# Sequence changes in an antibody Fv directed at a DUF1499 domain-containing protein

The target was a DUF1499 domain-containing protein from Gammaproteobacteria (residues unprefixed), with the sequence: MGILAGRRPKYLGARDGKLAPCSWKPNCVSSQSEGRHFIKPMQFNYEPSVAWAKLKAILGSMPGVNIVANDGFYLHAECSSSVLGFVDDLELLLIPEEKICHIRSAARLGLSDLGVNRKRANFIRQRFDQ

The starting Fv, numbered sequentially along its heavy (H:) and light (L:) chains, was: VH: QVQLQQSGPRLVRPSQTLSLTCAISGDSVSGKKVAISWIRQSPSRGLEWLGRTLIGDGSANYYAVSVKSRITVNPDTSRNQFTLQLNSVTPEDTALYYCARTALDLETKKPSFYWGQGTLVTVSS VL: QSALTQPASVSGSPGQSITISCTGTSSEVRKNNGVSWYQQHPDKAPKVLLYDDSKRPSGVSSRFSGSKSGNTASLTISGLQAEDQADYHCSSRLNPDLDVFGGGTKLTVL

Predicted structure:
Amino acid sequence: MGILAGRRPKYLGARDGKLAPCSWKPNCVSSQSEGRHFIKPMQFNYEPSVAWAKLKAILGSMPGVNIVANDGFYLHAECSSSVLGFVDDLELLLIPEEKICHIRSAARLGLSDLGVNRKRANFIRQRFDQ
Amino acid sequence: QVQLQQSGPRLVRPSQTLSLTCAISGDSVSGKKVAISWIRQSPSRGLEWLGRTLIGDGSANYYAVSVKSRITVNPDTSRNQFTLQLNSVTPEDTALYYCARTALDLETKKPSFYWGQGTLVTVSS
Amino acid sequence: QSALTQPASVSGSPGQSITISCTGTSSEVRKNNGVSWYQQHPDKAPKVLLYDDSKRPSGVSSRFSGSKSGNTASLTISGLQAEDQADYHCSSRLNPDLDVFGGGTKLTVL
């Protein structure tokens, strides 16, 4: 694991039902943001534990996605690019009483992510809705 | 045309610090994501990755576990130069050292790959 | 040291096709973003032939192709030529601070 520059950002995690906001950079999507950073959350109408298990299974099938924290209905995964080794941080926060799972996907470095984080989040939601 | 020119001493004594510089010419980081890697090659271990510097709107360094206590990469993006330092060397560090650049063009989404010529470093008394 | 297993050598005649295997763990190959392949002629630095299992950088001949099945990635060289005689390496990135290489395969063109 990297112990020098490129460490996990300290702003990651859930606080009072919220994930960190996106910066102005076009390298972040969040279901709790507005405007160009917005992406739809996962919604469900069944048991939260079943939804959570489904989400973890989806992540487990995705190449380059490594779950590094899983605590209750919060998880953090590191997503690495195959060519450069840049790391994106993917976070899920399931709110059981609302039957919604929020998602944040963001690059650690760089101004633009080439749309990768939006594509990843859309892929997860589409797989979840199937 | 992108070129990676390596420089540094070819003989280093045990316990000293090995220092190599990779100077990159013929390209810029503008409009690109860039990774600079250091790799070494020896008959006994083959190719071995040592570290990576990622250049975006800042930089991040990652080092192989096997050398992380002894290695530093010092990026100088204004001069497009990257220096590898490996402390406390032993004869086991004798190898052909390469720097390599991978870049991803943000507009075309096409990668490019370039390697330096290699520097053979011998660690002996 | 190396977590990826390659045959030590392979050989073929001009015009034939040959395949070089690279076998690792599920995390190194099957559940990975992709395997890279390198060609290295004597006294030269490695050159990237393929990335992301099968993608070719600009300037790499379509005679080089890649595939992956389970925990084995494969490099196939079709229409073998004398200049293909070289060492071939595979690699995989497990996470930002861990790249692994195969032990290399010497290709001899007879």
């Amino acid at each position: 694991m990297g112990i020098l520059a490129g460490r996990r950002p300290k702003y990651l995690g859930a606080r009072d039902g919220k994930l960190a906001p996106c910066s102005w950079k076009p390298n972040c999507v969040s279901s709790q943001s507005e405007g160009r950073h917005f992406i739809k959350p996962m919604q469900f109408n069944y048991e939260p534990s079943v939804a959570w298990a489904k989400l973890k299974a989806i992540l487990g099938s995705m190449p380059g996605v490594n779950i590094v924290a899983n605590d209750g209905f919060y998880l953090h995964a590191e997503c690495s690019s195959s060519v450069l080794g840049f790391v994106d941080d993917l976070e899920l926060l399931l709110i059981p009483e609302e039957k919604i799972c929020h998602i944040r996907s963001a690059a650690r470095l760089g101004l633009s992510d080439l749309g990768v984080n939006r594509k990843r989040a859309n892929f997860i939601r589409q797989r979840f809705d199937q | 045309q992108v070129q990676l020119q390596q420089s540094g001493p070819r003989l280093v004594r045990p316990s000293q610090t090995l220092s190599l510089t990779c100077a990159i010419s013929g390209d810029s980081v503008s409009g690109k994501k860039v990774a600079i890697s250091w790799i070494r090659q020896s008959p006994s271990r083959g190719l071995e990755w040592l570290g990576r510097t990622l250049i975006g709107d800042g930089s991040a360094n990652y080092y192989a576990v096997s050398v992380k206590s002894r290695i530093t990469v010092n990026p100088d993006t204004s001069r497009n130069q990257f220096t590898l330092q490996l402390n406390s060397v032993t004869p086991e560090d004798t190898a052909l050292y390469y720097c390599a650049r991978t870049a991803l063009d943000l507009e075309t989404k096409k990668p490019s790959f370039y390697w330096g010529q290699g520097t053979l470093v011998t660690v002996s008394s | 040291q190396s977590a990826l297993t390659q045959p030590a050598s392979v050989s073929g005649s001009p015009g034939q096709s040959i395949t070089i295997s690279c076998t690792g763990t599920s995390s190194e190959v099957r559940k990975n973003n992709g395997v890279s392949w390198y060609q290295q002629h004597p006294d030269k630095a490695p050159k990237v032939l393929l990335y992301d299992d099968s993608k070719r950088p600009s300037g790499v001949s379509s005679r080089f192709s890649g595939s992956k099945s389970g925990n084995t990635a494969s490099l196939t060289i079709s229409g073998l030529q004398a200049e293909d005689q070289a060492d071939y390496h595979c690699s995989s990135r497990l996470n930002p601070d861990l790249d692994v290489f195969g032990g290399g395969t010497k290709l001899t063109v007879l």

All structures and binding effects reported here were predicted, not measured.

(1) The first trial made the change H:L54F, and predicted binding weakened relative to the starting design, which remained the baseline. In CDR-H2, H:Leu54 had rested against the target strand at Gly85 and Phe86. The variant could not be placed reliably, so its contacts offered no explanation.

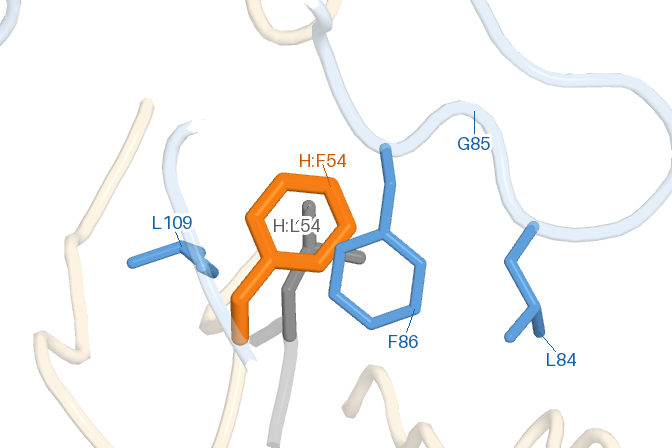
H:L54F beside target Leu84, Gly85, Phe86 and Leu109, with the old side chain in gray, the new one in orange and target residues in blue. Throughout, dashed lines are the polar contacts of just the one model drawn; the text follows the consensus of the predictions, so the two can differ.

(2) The H:S59I variant was predicted to bind more tightly than the baseline, and replaced it. H:Ser59 in CDR-H2 had only grazed Leu109, whereas isoleucine also brushed the N-terminal stretch from Gly2 to Ala5. A nonpolar side chain plausibly suited these hydrophobic surroundings, although contacts shifted elsewhere too. L:Asn95 gained a hydrogen bond to Asn66, L:Arg93 exchanged one to the Val83 backbone for one to that of Ser81, and H:Leu104 left Leu114.

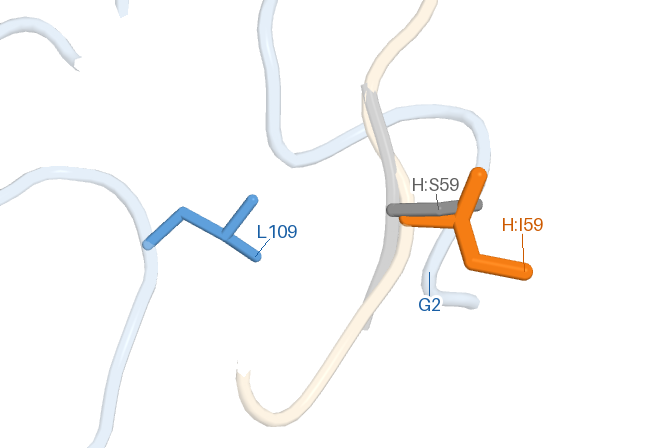
H:S59I with target Gly2 and Leu109.

(3) In the L:K31V/L:N95R variant, the modelled interaction was strengthened, and both changes were carried forward. L:Lys31 in CDR-L1 had touched Gly60 and hydrogen-bonded to the backbone of Gly64 and Val65, while valine made no lasting contact. In CDR-L3, L:Arg95 lay against Asn66 in place of the earlier hydrogen bond. Elsewhere, H:Tyr62 met Val87, L:Asn33 left Pro63, and H:Lys109 no longer sat near Lys119, perhaps easing a repulsion. Neither change could be credited separately.

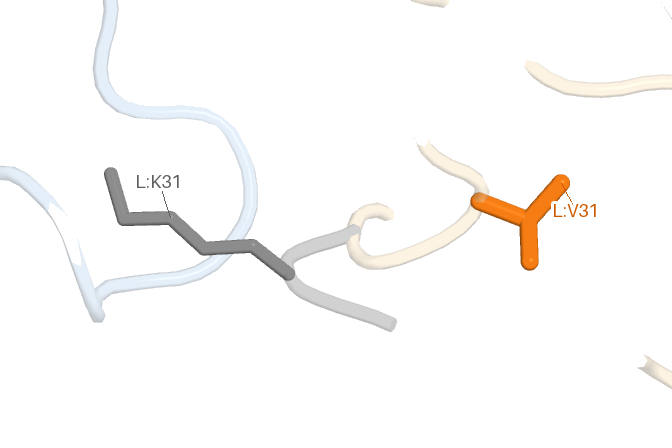
L:K31V, with the previous binder superposed on the new pose and no target residue near enough to draw.

(4) For L:N33Y, the prediction was weaker binding than the baseline, and the change was dropped. In CDR-L1, L:Asn33 had contacted Gly64 and Ser82 and hydrogen-bonded to the Ser80 backbone. Tyrosine lay against Gly64 and Ser80, but bonded to the Gly64 backbone instead and lost Ser82. The compact amide seemed the better match for this patch of small residues.

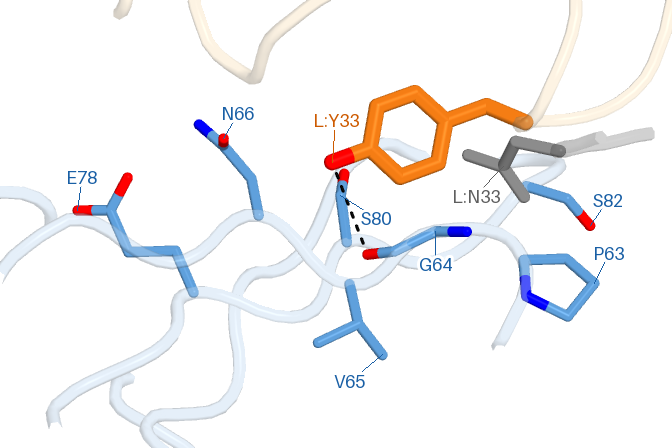
L:N33Y among target Pro63, Gly64, Asn66, Ser80 and Ser82.

(5) Taken alone, H:K33Q was expected to bind about as tightly as the baseline, and was not adopted. Like H:Lys33 in CDR-H1, glutamine leaned on Phe86 and hydrogen-bonded to the Ser112 backbone. The positive charge therefore appeared dispensable when a long side chain still supplied a donor.

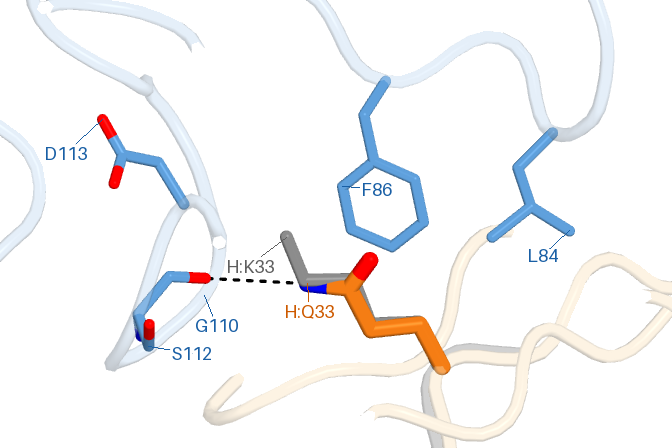
H:K33Q with target Leu84, Phe86, Ser112 and Asp113.

(6) In the H:D57G variant, the computed interaction was preserved, and the baseline stood. H:Asp57 in CDR-H2 had formed a salt bridge with Lys25 and had both touched Gly110 and hydrogen-bonded to its backbone. Glycine kept only a glancing contact with Gly110. The polar bonds apparently gave little net benefit, as can happen when water competes for the same groups.

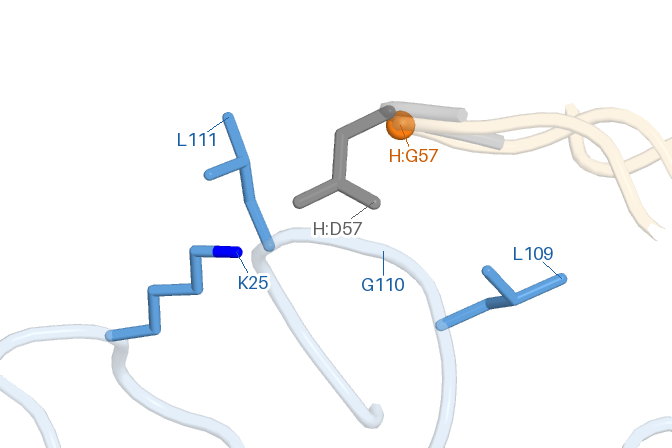
H:D57G near target Lys25, Leu109, Gly110 and Leu111.

(7) With H:D57W, predicted binding was essentially unchanged relative to the baseline, which was kept. Tryptophan gave up the aspartate's polar bonds and spread across Trp24, Lys25, Gly110 and Leu111. Since glycine had served equally well, covering this surface seemed to add little.

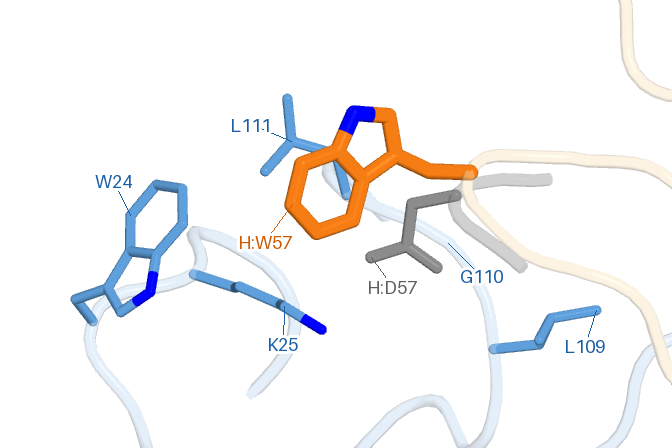
H:D57W with target Trp24, Lys25, Gly110 and Leu111.

(8) The H:K33L/L:R30L variant was predicted to bind far less tightly than the baseline, and was discarded. H:Leu33 contacted Leu84 and Phe86 but could not donate the hydrogen bond to Ser112. Neither residue at L:30 in CDR-L1 engaged the target steadily, yet nearby contacts shifted: L:Asn32 gained bonds to the backbone of Gly60 and Gly64, while L:Asn33 lost Gly64 and Ser82. The missing donor, the altered light-chain contacts or both might have been responsible.

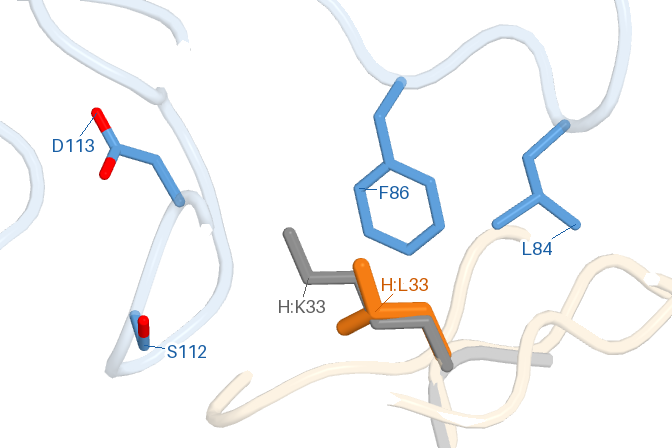
H:K33L beside target Leu84, Phe86, Ser112 and Asp113.

(9) In the H:K33S/H:G56F/H:G58M variant, the modelled interaction was greatly weakened, and none of the changes was kept. In CDR-H2, H:Gly56 had skimmed Phe86 and Leu109, and H:Gly58 Leu109 alone. No dependable binding arrangement emerged for the variant. Serine may have been too short to reach Ser112, or the loop may have needed its flexible glycines, but the trial could not distinguish these possibilities.

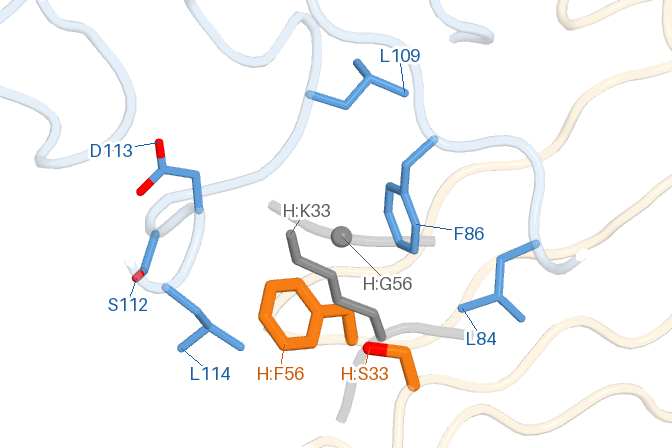
H:K33S/H:G56F with target Leu84, Phe86, Leu109, Ser112 and Leu114.

(10) For H:D57Y, binding was computed to be about the same as for the baseline, so aspartate stayed. Tyrosine rested on Gly110 and Leu111, without the salt bridge to Lys25. Acidic, minimal and aromatic residues had now performed alike, suggesting a permissive position.

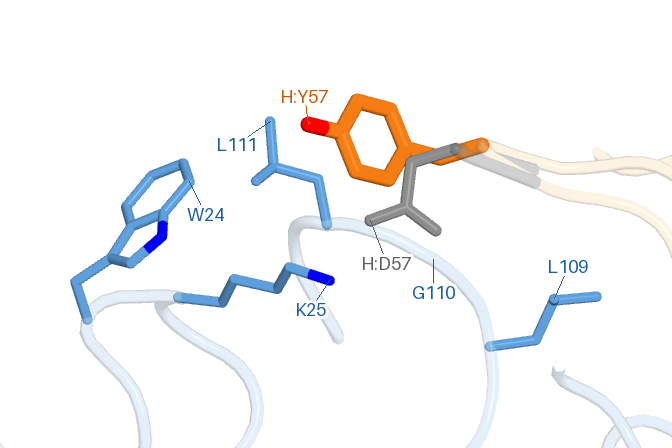
H:D57Y near target Trp24, Lys25, Gly110 and Leu111.

(11) Taken alone on the current baseline, H:L54F was expected to bind far less tightly, and was again rejected. This time phenylalanine could be placed: it kept the leucine's contacts with Gly85 and Phe86 and added Leu84, while H:Ala35 lost its own contact with Leu84. Together with the first trial, this suggested that the ring crowded a site that leucine already filled.

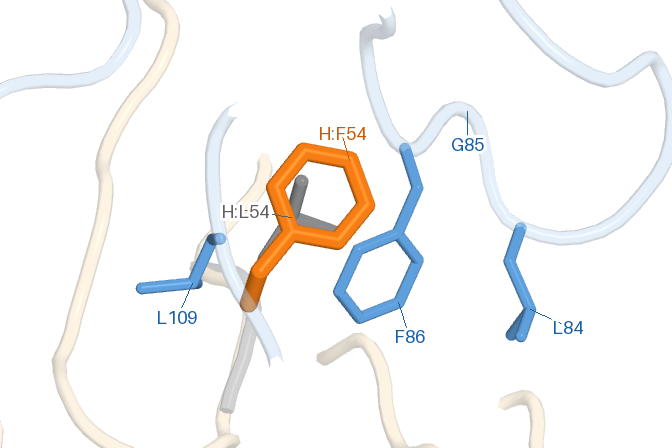
H:L54F with target Leu84, Gly85, Phe86 and Leu109.

(12) In the H:P111Y/L:V31K/L:N32L variant, the predicted interaction was strengthened, giving a new baseline. H:Pro111 in CDR-H3 had scarcely reached Val83, whereas tyrosine lay against both Val83 and Leu84. The restored L:Lys31, unlike valine, ran along Gly60 to Pro63 and hydrogen-bonded to the backbone of Met62 and Val65. L:Leu32 stayed peripheral, like the asparagine before it, brushing only Pro63. Fuller burial of the hydrophobic loop and the lysine's bonds were both plausible contributors, but neither was isolated.

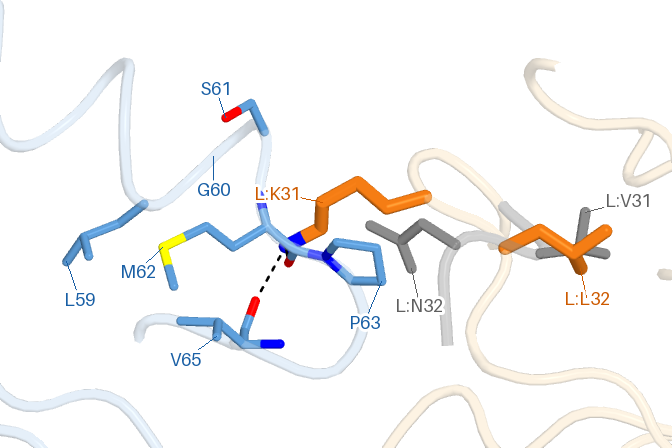
L:V31K/L:N32L beside target Leu59 to Pro63 and Val65, with the previous binder superposed on the new pose.

(13) With H:A35W/H:L106V, predicted binding fell sharply relative to the baseline, and the pair was discarded. H:Ala35 in CDR-H1 had contacted Leu84, and H:Leu106 in CDR-H3 had contacted Leu114. The variant's placement was too uncertain to assign new contacts. Tryptophan may not have fitted the space of an alanine, although shortening H:Leu106 could also have mattered.

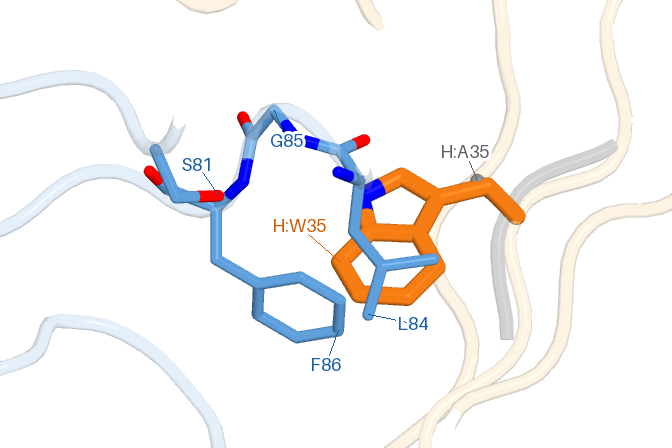
H:A35W with target Ser81, Leu84, Gly85 and Phe86, the variant superposed on the earlier design's pose.

(14) The H:A35I/H:G58V variant was computed to bind much less tightly than the baseline, and was not retained. H:Ile35 still met Leu84, and H:Val58 settled against Leu4 and Leu109, where glycine had hardly made contact. Further contacts formed with the target's N-terminus, but H:Leu54 lost Gly85 and H:Tyr62 lost a hydrogen bond to Arg108. Added bulk at either position might thus have displaced well-seated neighbours.

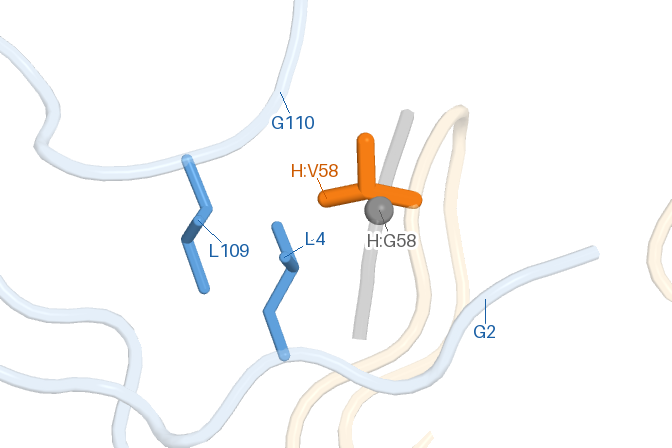
H:G58V near target Gly2, Leu4, Leu109 and Gly110.

(15) In the L:R93I variant, the modelled interaction was strengthened, and the change entered the baseline. L:Arg93 in CDR-L3 had contacted Ser80 and Gly85 and hydrogen-bonded to the backbone of Ser81 and Ser82. Isoleucine kept only Gly85, while L:Asn33 regained Pro63. The contacts alone did not account for the gain; possibly burying the arginine's charge had cost more than its hydrogen bonds returned.

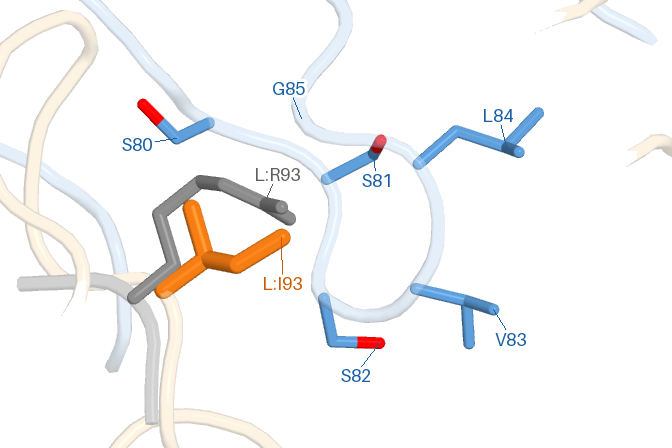
L:R93I alongside the target segment from Ser80 to Gly85.

(16) For H:A60R, the prediction was little different from the baseline, which stood. H:Ala60 in CDR-H2 had lightly touched Ala5, Gly6 and Leu109. Arginine bonded to the Arg7 backbone and lay along Arg108 and Leu109. These gains were perhaps cancelled by repulsion from Arg108 and the loss of the bond between H:Tyr62 and the Gly6 backbone.

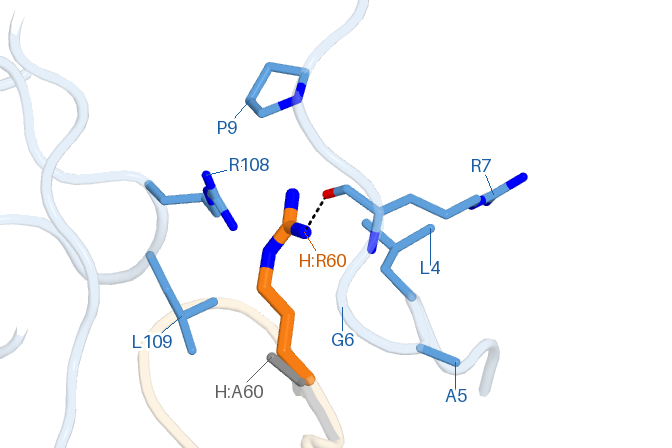
H:A60R among target Ala5, Gly6, Arg7, Arg108 and Leu109.

(17) Taken alone, L:Y51T was predicted to bind about as tightly as the baseline, and was not adopted. Threonine maintained the contact that the framework residue L:Tyr51 had made with Val83, so an aromatic ring appeared unnecessary there.

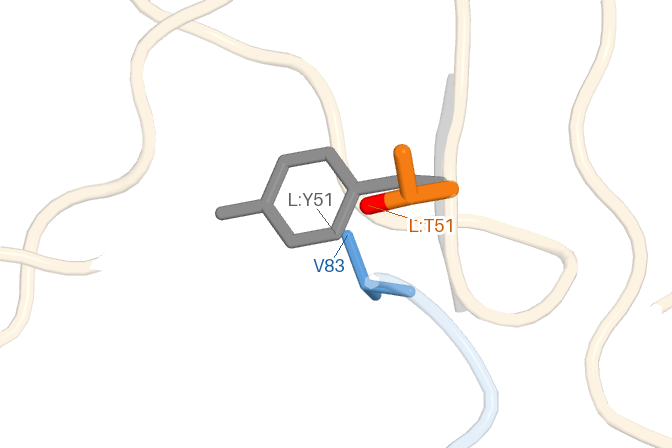
L:Y51T beside target Val83.

The best design overall was that of trial 15, which differed from the start by H:S59I/H:P111Y/L:N32L/L:R93I/L:N95R. It was predicted to bind far better than the starting Fv, through a confidently modelled interface.

Its sequence was: VH: QVQLQQSGPRLVRPSQTLSLTCAISGDSVSGKKVAISWIRQSPSRGLEWLGRTLIGDGIANYYAVSVKSRITVNPDTSRNQFTLQLNSVTPEDTALYYCARTALDLETKKYSFYWGQGTLVTVSS VL: QSALTQPASVSGSPGQSITISCTGTSSEVRKLNGVSWYQQHPDKAPKVLLYDDSKRPSGVSSRFSGSKSGNTASLTISGLQAEDQADYHCSSILRPDLDVFGGGTKLTVL

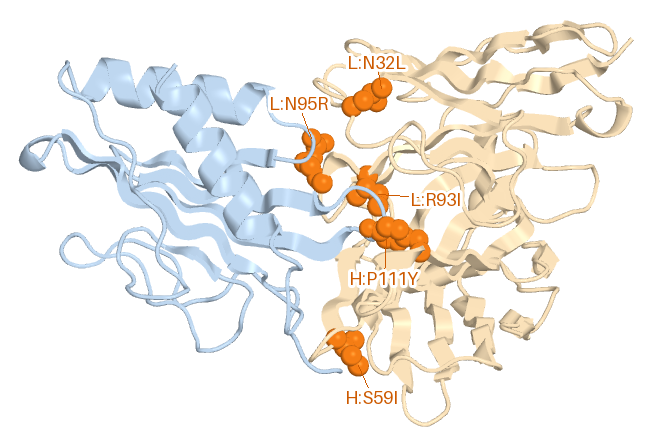
The final complex, with the target in pale blue, the binder in pale orange and side chains that differ from the start as orange spheres.

Taken together, the predictions favoured a binder that enclosed the target's hydrophobic stretch from Val83 to Val87 with closely fitting, largely nonpolar side chains. H:Tyr111 and H:Phe113 covered Val83; H:Ala35, H:Thr102 and H:Tyr111 met Leu84; H:Leu54 and L:Ile93 lay against Gly85; and H:Tyr62 and L:Pro96 reached Val87. Single changes supported leucine over phenylalanine at H:54, isoleucine over arginine at L:93 and, near the target's N-terminus, isoleucine over serine at H:59. Support for H:Tyr111, L:Leu32 and L:Arg95 came only from combinations.

Around this core, the predictions favoured polar side chains able to reach the target backbone: a compact asparagine at L:33 for Ser80, and probably a long donor, lysine or glutamine, at H:33 for Ser112. Positions H:57, H:60 and L:51 tolerated the replacements tried without benefiting from them. The predictions argued against aromatic rings at H:54 and L:33 and, less certainly because the changes came in groups, against enlarging H:Ala35, H:Gly56 or H:Gly58.